# Mutating an antibody Fv against a Vairimorpha necatrix homeobox protein

The target is a homeobox domain-containing protein from Vairimorpha necatrix: MNNFLDDNTLAEALFGLIKLKKENKRYKPRSYTQVKEYVLFHTYERVQWPSLNLVEDLSVLLDLNINSIKWWFQKKRRNMTPEERKNKNCDDVDRKYLLYLYKWANVLNSEKK

The starting Fv, numbered sequentially along each chain: VH: QVQLLESGAELARPGASVKLSCKASGYTFTYYGMQWVRQRPGQGLEWIGAIELYKGTIRYSQKFKGKATLTADTSSSTASMQLSSLASEDSAVYYCARTSPTNDYWGQGTSVTVSS VL: DIQMTQSPSSLSASLGGKVTITCKANQDIDEFLAWYQHKPGKGPRLLIYYADSLESGISSRFSGSGSGRDYSFSISNLEPEDAATYYCLQRYSTSNTFGGGTKLEIK

Computed backbone of the complex, before any changes:
Amino acid sequence: MNNFLDDNTLAEALFGLIKLKKENKRYKPRSYTQVKEYVLFHTYERVQWPSLNLVEDLSVLLDLNINSIKWWFQKKRRNMTPEERKNKNCDDVDRKYLLYLYKWANVLNSEKK
Amino acid sequence: QVQLLESGAELARPGASVKLSCKASGYTFTYYGMQWVRQRPGQGLEWIGAIELYKGTIRYSQKFKGKATLTADTSSSTASMQLSSLASEDSAVYYCARTSPTNDYWGQGTSVTVSS
Amino acid sequence: DIQMTQSPSSLSASLGGKVTITCKANQDIDEFLAWYQHKPGKGPRLLIYYADSLESGISSRFSGSGSGRDYSFSISNLEPEDAATYYCLQRYSTSNTFGGGTKLEIK
């Protein structure tokens, strides 16, 4: 039996599960401030004007409200250099990449030094 | 445009110390880290360590603890590595690279030669 | 520190062919593995991150796979510019580790 799922399908399933648990008020993710900052920043590095879908994914992943995330991105954009403003980045940031950022941020913030 | 400019070639005597620098431009320096990697002649790449500026933490490979010291100066956007107690096996090309989820930007390399 | 065993140490292949390189970790690294190309006189170039994710701007001729401790990297339709040394890098622990490298020659 060959039960194959690609990483994108697994990421979509995981985000769906997290969202369901939050809507049922049974899910209370713990996300340290450093982990939240890391994920937000490295998402910003790829996309400076996130879509509503991306903001929603970040809200689910990091347990932050949508307006706080919109504010965070707006604040970062205020510090853009003229060169950065000319080179708008519309790269794709999918759920696989977001989960990778989250997992790696947690590795960097582990208690083991 | 992201650039990492490493300091020039170094000649040193055994037992001395050198300080290599890596000046960053084209991005917000304090939101990334900087890692260091070396390659000795005829050998593979060796990971030395990283300084994570957004957290202020420093990581070293076991081999380079006590050999390398990583610092950064946010006012000049410059990361530095000091190598102490130099020996001939420390003769190598040393690279800095921006620490990011993909580690996608590298310096040009700095040659260090420890004369025997 | 996590040990990475990369094989083979060198390889020779024909234009248009395909090669595969492997890396084995001495513990599970949860797909925190990258593949780099390194040519003399230049800094390393990232090709694959997170075991199988292609870096932006890198040809789809490069691919990666694996999980747990065992990882593979392949180049298809070999071109002359593919002559280089290739390295895996584990990023699972706070101390990273390169594999020993694979020198690829194109005939």

All structures here, and all judgments of binding, are computed rather than measured.

Round 1. When heavy-chain T102->I + light-chain Y49->P + Y50->E are introduced into the starting design, the first parent, predicted binding is greatly weakened. In the parent, light-chain Y49 rests against target Y97 and Y100, while light-chain Y50 contacts target K96 and Y100 and hydrogen-bonds to K103. Heavy-chain T102 only grazes target R46. The variant cannot be placed reliably, so its contacts are unknown, but losing both rings is a plausible cause, and proline may also distort the backbone. The parent stays.

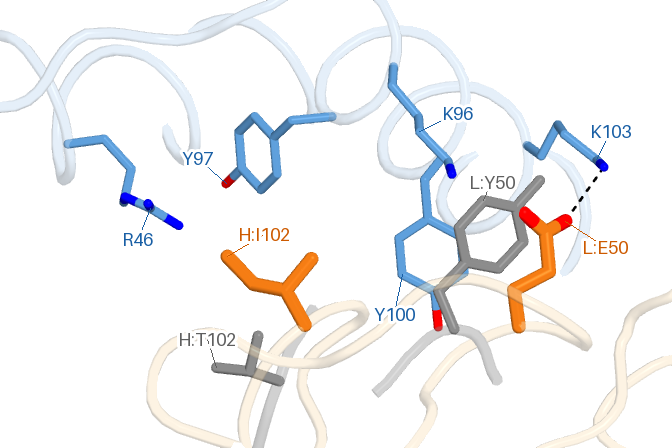
Light-chain Y50->E + heavy-chain T102->I near target R46, Y100 and K103, with old side chains gray, new ones orange and target residues blue. Only one of the repeated predictions is pictured each time, with dashes for its possible hydrogen bonds; only those that persist from model to model count as bonds in the text.

Round 2. For light-chain Y50->L + S53->W + R91->L, the predicted call is sharply reduced binding. The original side chains hydrogen-bond to target K103, K96 and Y100, respectively. No dependable model of the new complex emerges. Replacing so many polar groups with hydrophobic ones may leave the target's lysines poorly matched, though no single mutation can be blamed. All are dropped.

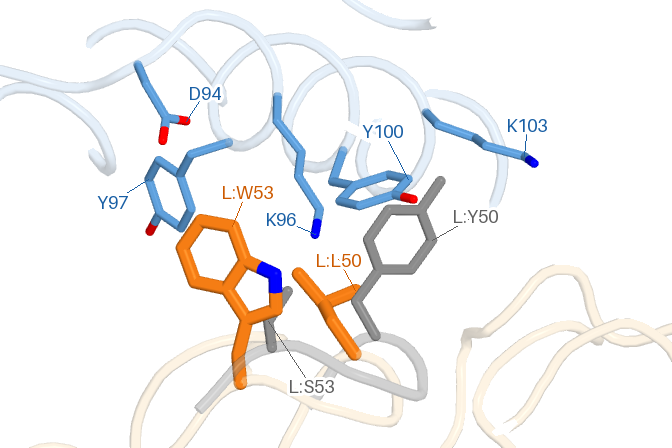
Light-chain Y50->L + S53->W beside target K96, Y97, Y100 and K103.

Round 3. The heavy-chain G26->R + Y54->F variant is predicted to bind better than the parent. Position 26 makes no lasting target contact before or after. At position 54, tyrosine lies against target Y38, and phenylalanine reaches Q34 as well. Nearby, heavy-chain Y31 gains a backbone hydrogen bond to target H42, while heavy-chain Y32 and K55 stop packing against target E45 and Q34, respectively. Shedding the hydroxyl may let the ring settle more closely, but neither mutation is tested alone. This variant becomes the parent.

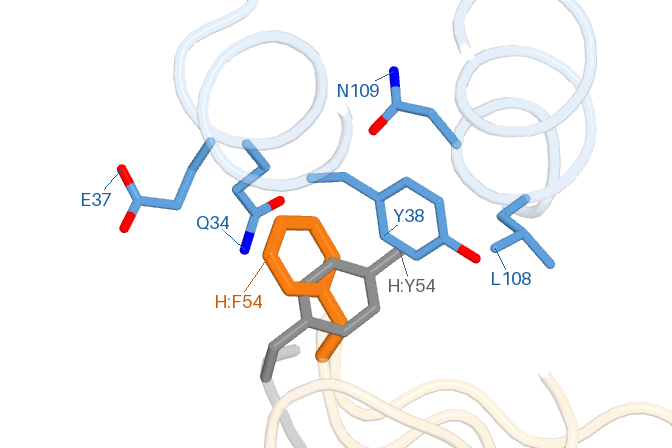
Heavy-chain Y54->F beside target Q34, E37 and Y38.

Round 4. In the predictions, heavy-chain S100->Y + light-chain R91->L appears to compromise binding severely. The small serine sits just within reach of target Y38 and W104, and the arginine hydrogen-bonds to target Y100 while leaning on W104. The variant has no trustworthy bound structure. Tyrosine may be too bulky for this spot, although its effect cannot be separated from the leucine's. The parent is kept.

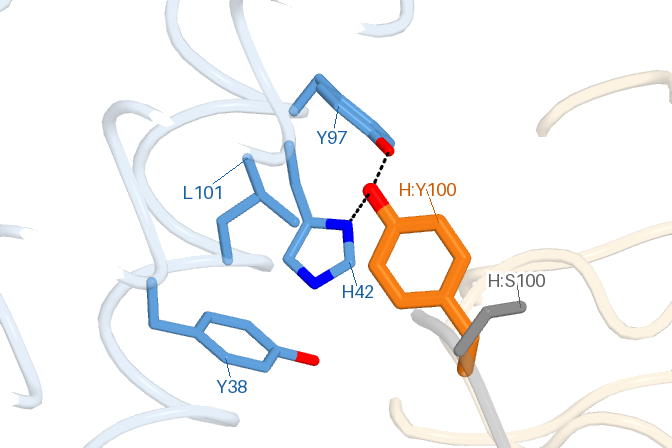
Heavy-chain S100->Y among target Y38, H42, Y97 and L101.

Round 5. When heavy-chain T57->I + light-chain F32->H enter the parent, predicted binding is weakened. Isoleucine turns glancing contact with target L108 and E111 into real packing, and heavy-chain K55 also reaches L108. Histidine, however, keeps none of the phenylalanine's steady contacts with target Y100, K103 and W104. That loss probably outweighs the gains, suggesting that a polar ring suits this largely aromatic patch poorly. The pair is discarded.

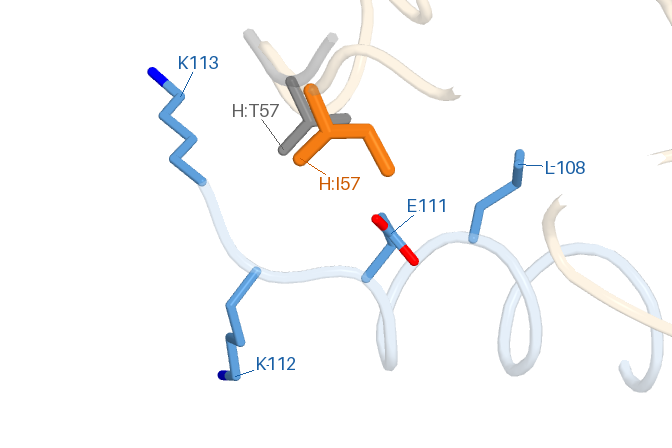
Heavy-chain T57->I near target L108, E111 and K112.

Round 6. For heavy-chain K55->F, the predicted call is enhanced binding. Lysine touches and hydrogen-bonds to target N109. Phenylalanine gives up that bond but nestles among target Q34, V35, Y38, A105, L108 and N109, bridging two helical stretches. As the only mutation, it earns the credit, probably because a ring covers this largely nonpolar surface better than a flexible, charged side chain. It is carried forward.

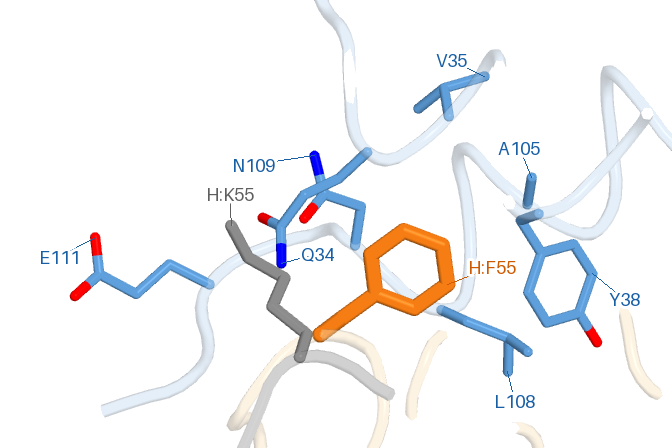
Heavy-chain K55->F among target Q34, V35, Y38, A105, L108 and N109.

Round 7. The light-chain R91->V variant is expected to bind about as well as the parent. Valine still contacts target W104, but the hydrogen bond to target Y100 disappears, as does the backbone bond from heavy-chain P101 to that residue. Nonpolar contact with the tryptophan may therefore be enough here. The parent keeps its arginine.

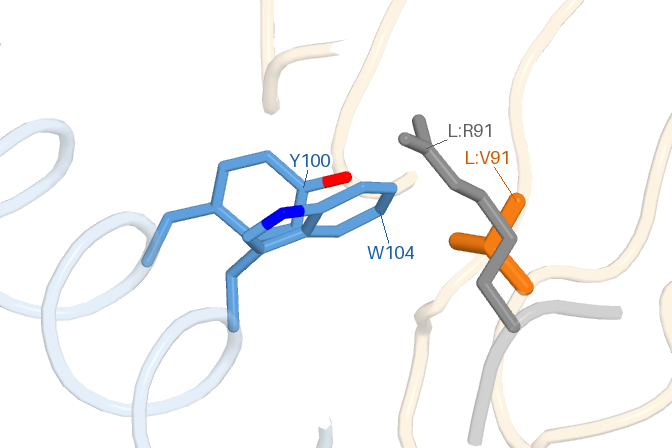
Light-chain R91->V beside target Y100 and W104.

Round 8. As modelled, heavy-chain Y31->H appears to be neutral for binding. Histidine loses the tyrosine's packing and hydrogen bond with target E37, yet retains contact with F41 and the backbone hydrogen bond to H42. The E37 interaction seems dispensable. The parent is unchanged.

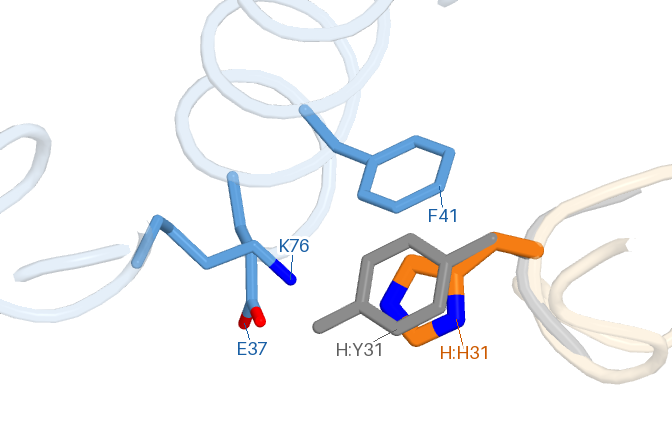
Heavy-chain Y31->H near target E37, F41 and K76.

Round 9. When heavy-chain T57->I + S100->G + light-chain T94->S are introduced, predicted binding improves. Isoleucine trades a hydrogen bond to the backbone of target L108 for packing that spans L108, E111 and K112. Glycine, like the serine before it, only brushes the target, while light-chain S94 settles against target E111. Heavy-chain F55 exchanges target V35 for K112, and light-chain F32 picks up target V107. Broader coverage of this helix end may explain the gain, though the individual shares are unknown. The isoleucine's presence here also points to histidine as the liability in round 5. All three mutations join the parent.

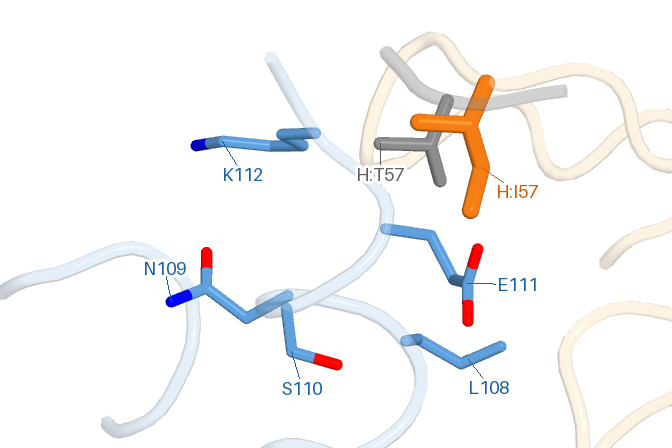
Heavy-chain T57->I alongside target L108, N109, E111 and K112.

Round 10. For heavy-chain Y31->L, the predicted call is essentially unchanged binding. Leucine gives up target E37 but lies against F41, H42 and E45, keeping the backbone hydrogen bond to H42. Target F41 loses contact with heavy-chain T28 and Y32 and gains heavy-chain F54. Position 31 apparently does not need an aromatic ring. The mutation is not adopted.

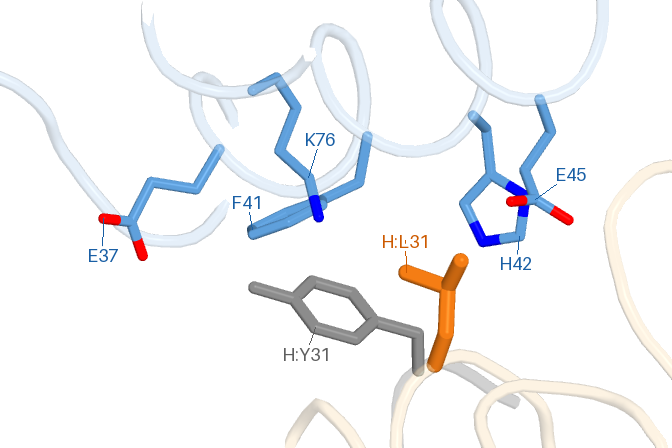
Heavy-chain Y31->L beside target E37, F41, H42 and E45.

Round 11. The heavy-chain Y31->Q + Y32->L variant is predicted to bind less well than the parent. Both new residues touch target F41, and glutamine hydrogen-bonds to target K76, but the tyrosines' interactions with E37, H42 and E45 vanish. Farther away, packing on target W104 and V107 diminishes, while salt bridges form to target E45 and R46. Since position 31 tolerates other replacements, losing Y32 is the likelier cause, although the missing backbone bond to H42 could also matter. The parent stays.

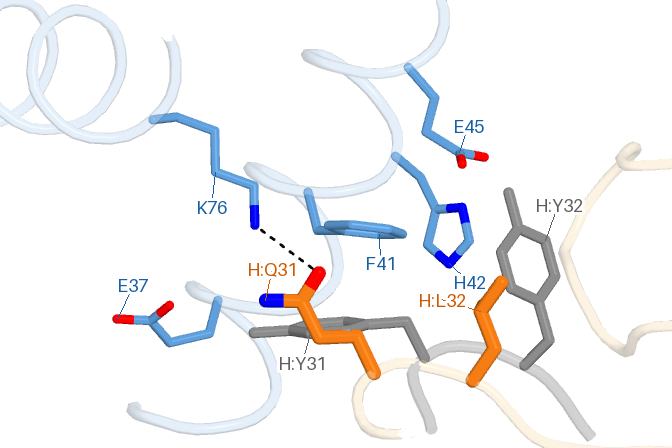
Heavy-chain Y31->Q + Y32->L near target F41, H42, E45 and K76.

Round 12. By computation, light-chain D30->Q + F32->L + Y50->W appears to leave binding about the same. Glutamine replaces a salt bridge to target K103 with a hydrogen bond. Leucine holds target Y100 and K103 but releases W104 and V107. Tryptophan loses the tyrosine's hydrogen bond to K103 while spreading over target K96, L99, Y100 and K103. Its wider packing may offset the losses. None of these is carried forward.

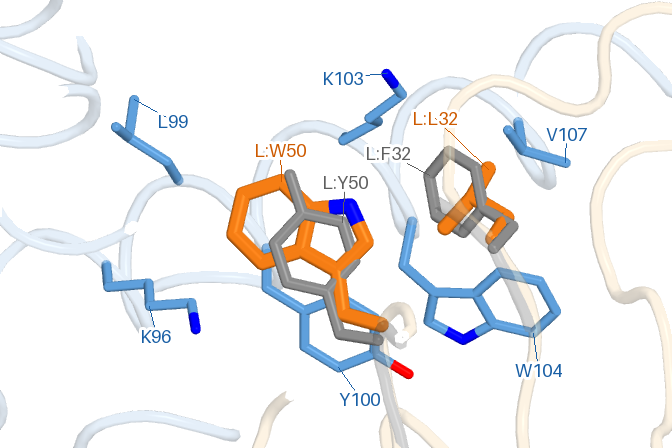
Light-chain Y50->W + F32->L among target K96, L99, Y100, K103 and W104.

Round 13. When heavy-chain T102->V is introduced, predicted binding is left essentially unchanged. Valine resembles threonine in shape but lacks the hydroxyl that bonds to target R46, and it merely skims target Y100. Light-chain E55 now forms a salt bridge with R46, and heavy-chain G100 gains a backbone hydrogen bond to target W104, which may compensate. The parent keeps its threonine.

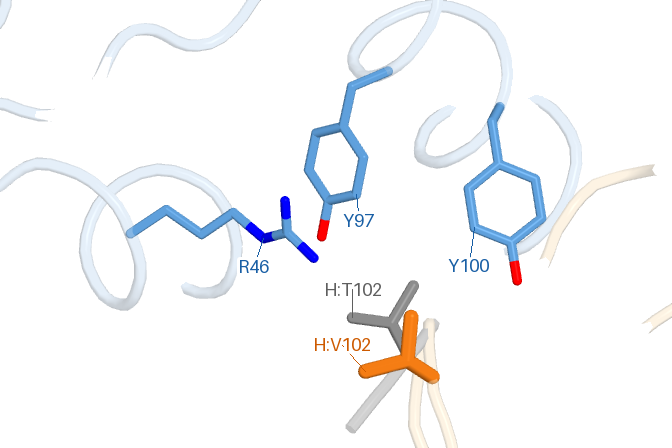
Heavy-chain T102->V near target R46, Y97 and Y100.

Round 14. For heavy-chain T102->V + N103->S, the predicted call is no real change in binding. Valine again loses the bond to target R46, and heavy-chain G100 again bonds to target W104. Asparagine hardly reaches R46 and serine makes no steady contact, so position 103 seems peripheral. The parent is retained.

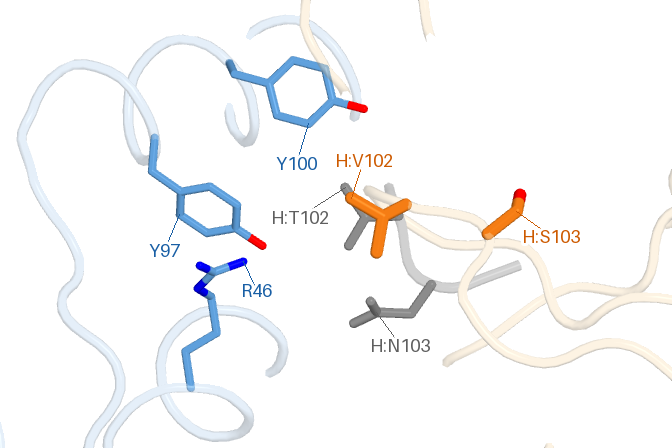
Heavy-chain T102->V + N103->S beside target R46, Y97 and Y100.

Round 15. The heavy-chain Y32->K + light-chain Y49->V + Y50->N variant is expected to bind more weakly than the parent. Lysine forms a salt bridge with target E45 but loses F41. Valine and asparagine still touch target Y100, yet forfeit packing on Y97 and hydrogen bonds to R46 and K103. Light-chain F32 also slips off target Y100. A new charge pair apparently cannot repay the combined loss of these tyrosines, and the variant is set aside.

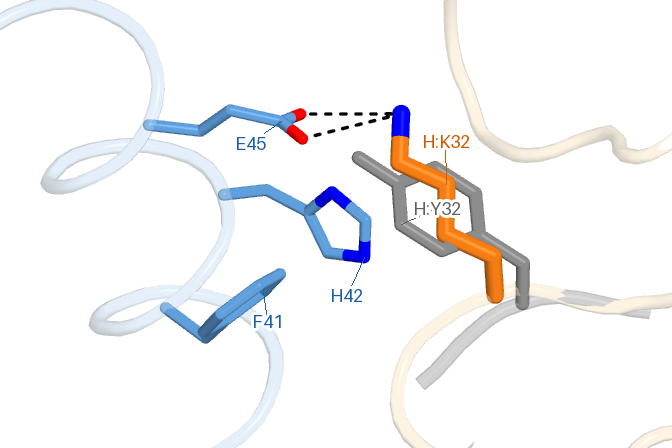
Heavy-chain Y32->K beside target F41, H42 and E45.

The best design is the round 9 variant, carrying heavy-chain G26->R + Y54->F + K55->F + T57->I + S100->G + light-chain T94->S. It is predicted to bind far better than the starting Fv, with a confidently modelled interface.

Its sequence: VH: QVQLLESGAELARPGASVKLSCKASRYTFTYYGMQWVRQRPGQGLEWIGAIELFFGIIRYSQKFKGKATLTADTSSSTASMQLSSLASEDSAVYYCARTGPTNDYWGQGTSVTVSS VL: DIQMTQSPSSLSASLGGKVTITCKANQDIDEFLAWYQHKPGKGPRLLIYYADSLESGISSRFSGSGSGRDYSFSISNLEPEDAATYYCLQRYSSSNTFGGGTKLEIK

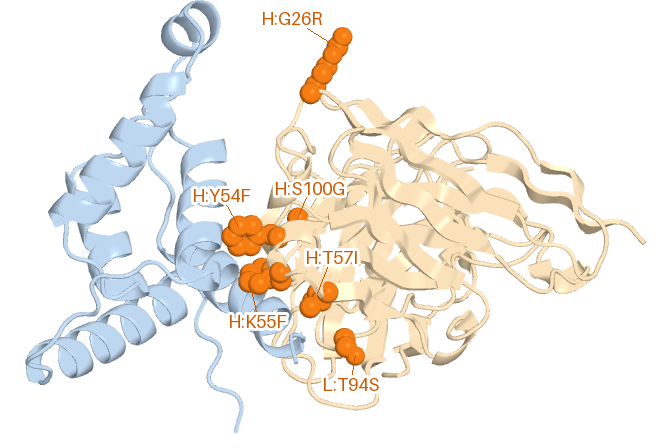
The whole final complex, with the target pale blue, the binder pale orange and side chains that differ from the start as orange spheres.

Against this target, the predictions favor broad hydrophobic and aromatic coverage of its helices. The clearest preference is phenylalanine at heavy-chain 55, between target Y38 and L108. Heavy-chain F54 and I57 extend that surface, though each is favored only alongside other mutations. Heavy-chain 100 seems best kept small, next to P101, which sits among target Y38, H42, L101 and W104.

The predictions also favor keeping tyrosine at heavy-chain 32, facing target F41, H42 and E45. Around target Y100 and K103, they favor aromatic rings at light-chain 49 and 50 and a hydrophobic side chain at light-chain 32. Heavy-chain 31, 102 and 103 and light-chain 91 accept some substitutions without predicted gain. The changes to avoid, all inferred from combined mutations, are bulk at heavy-chain 100, histidine at light-chain 32, and stripping away several interface tyrosines or light-chain hydrogen bonds at once.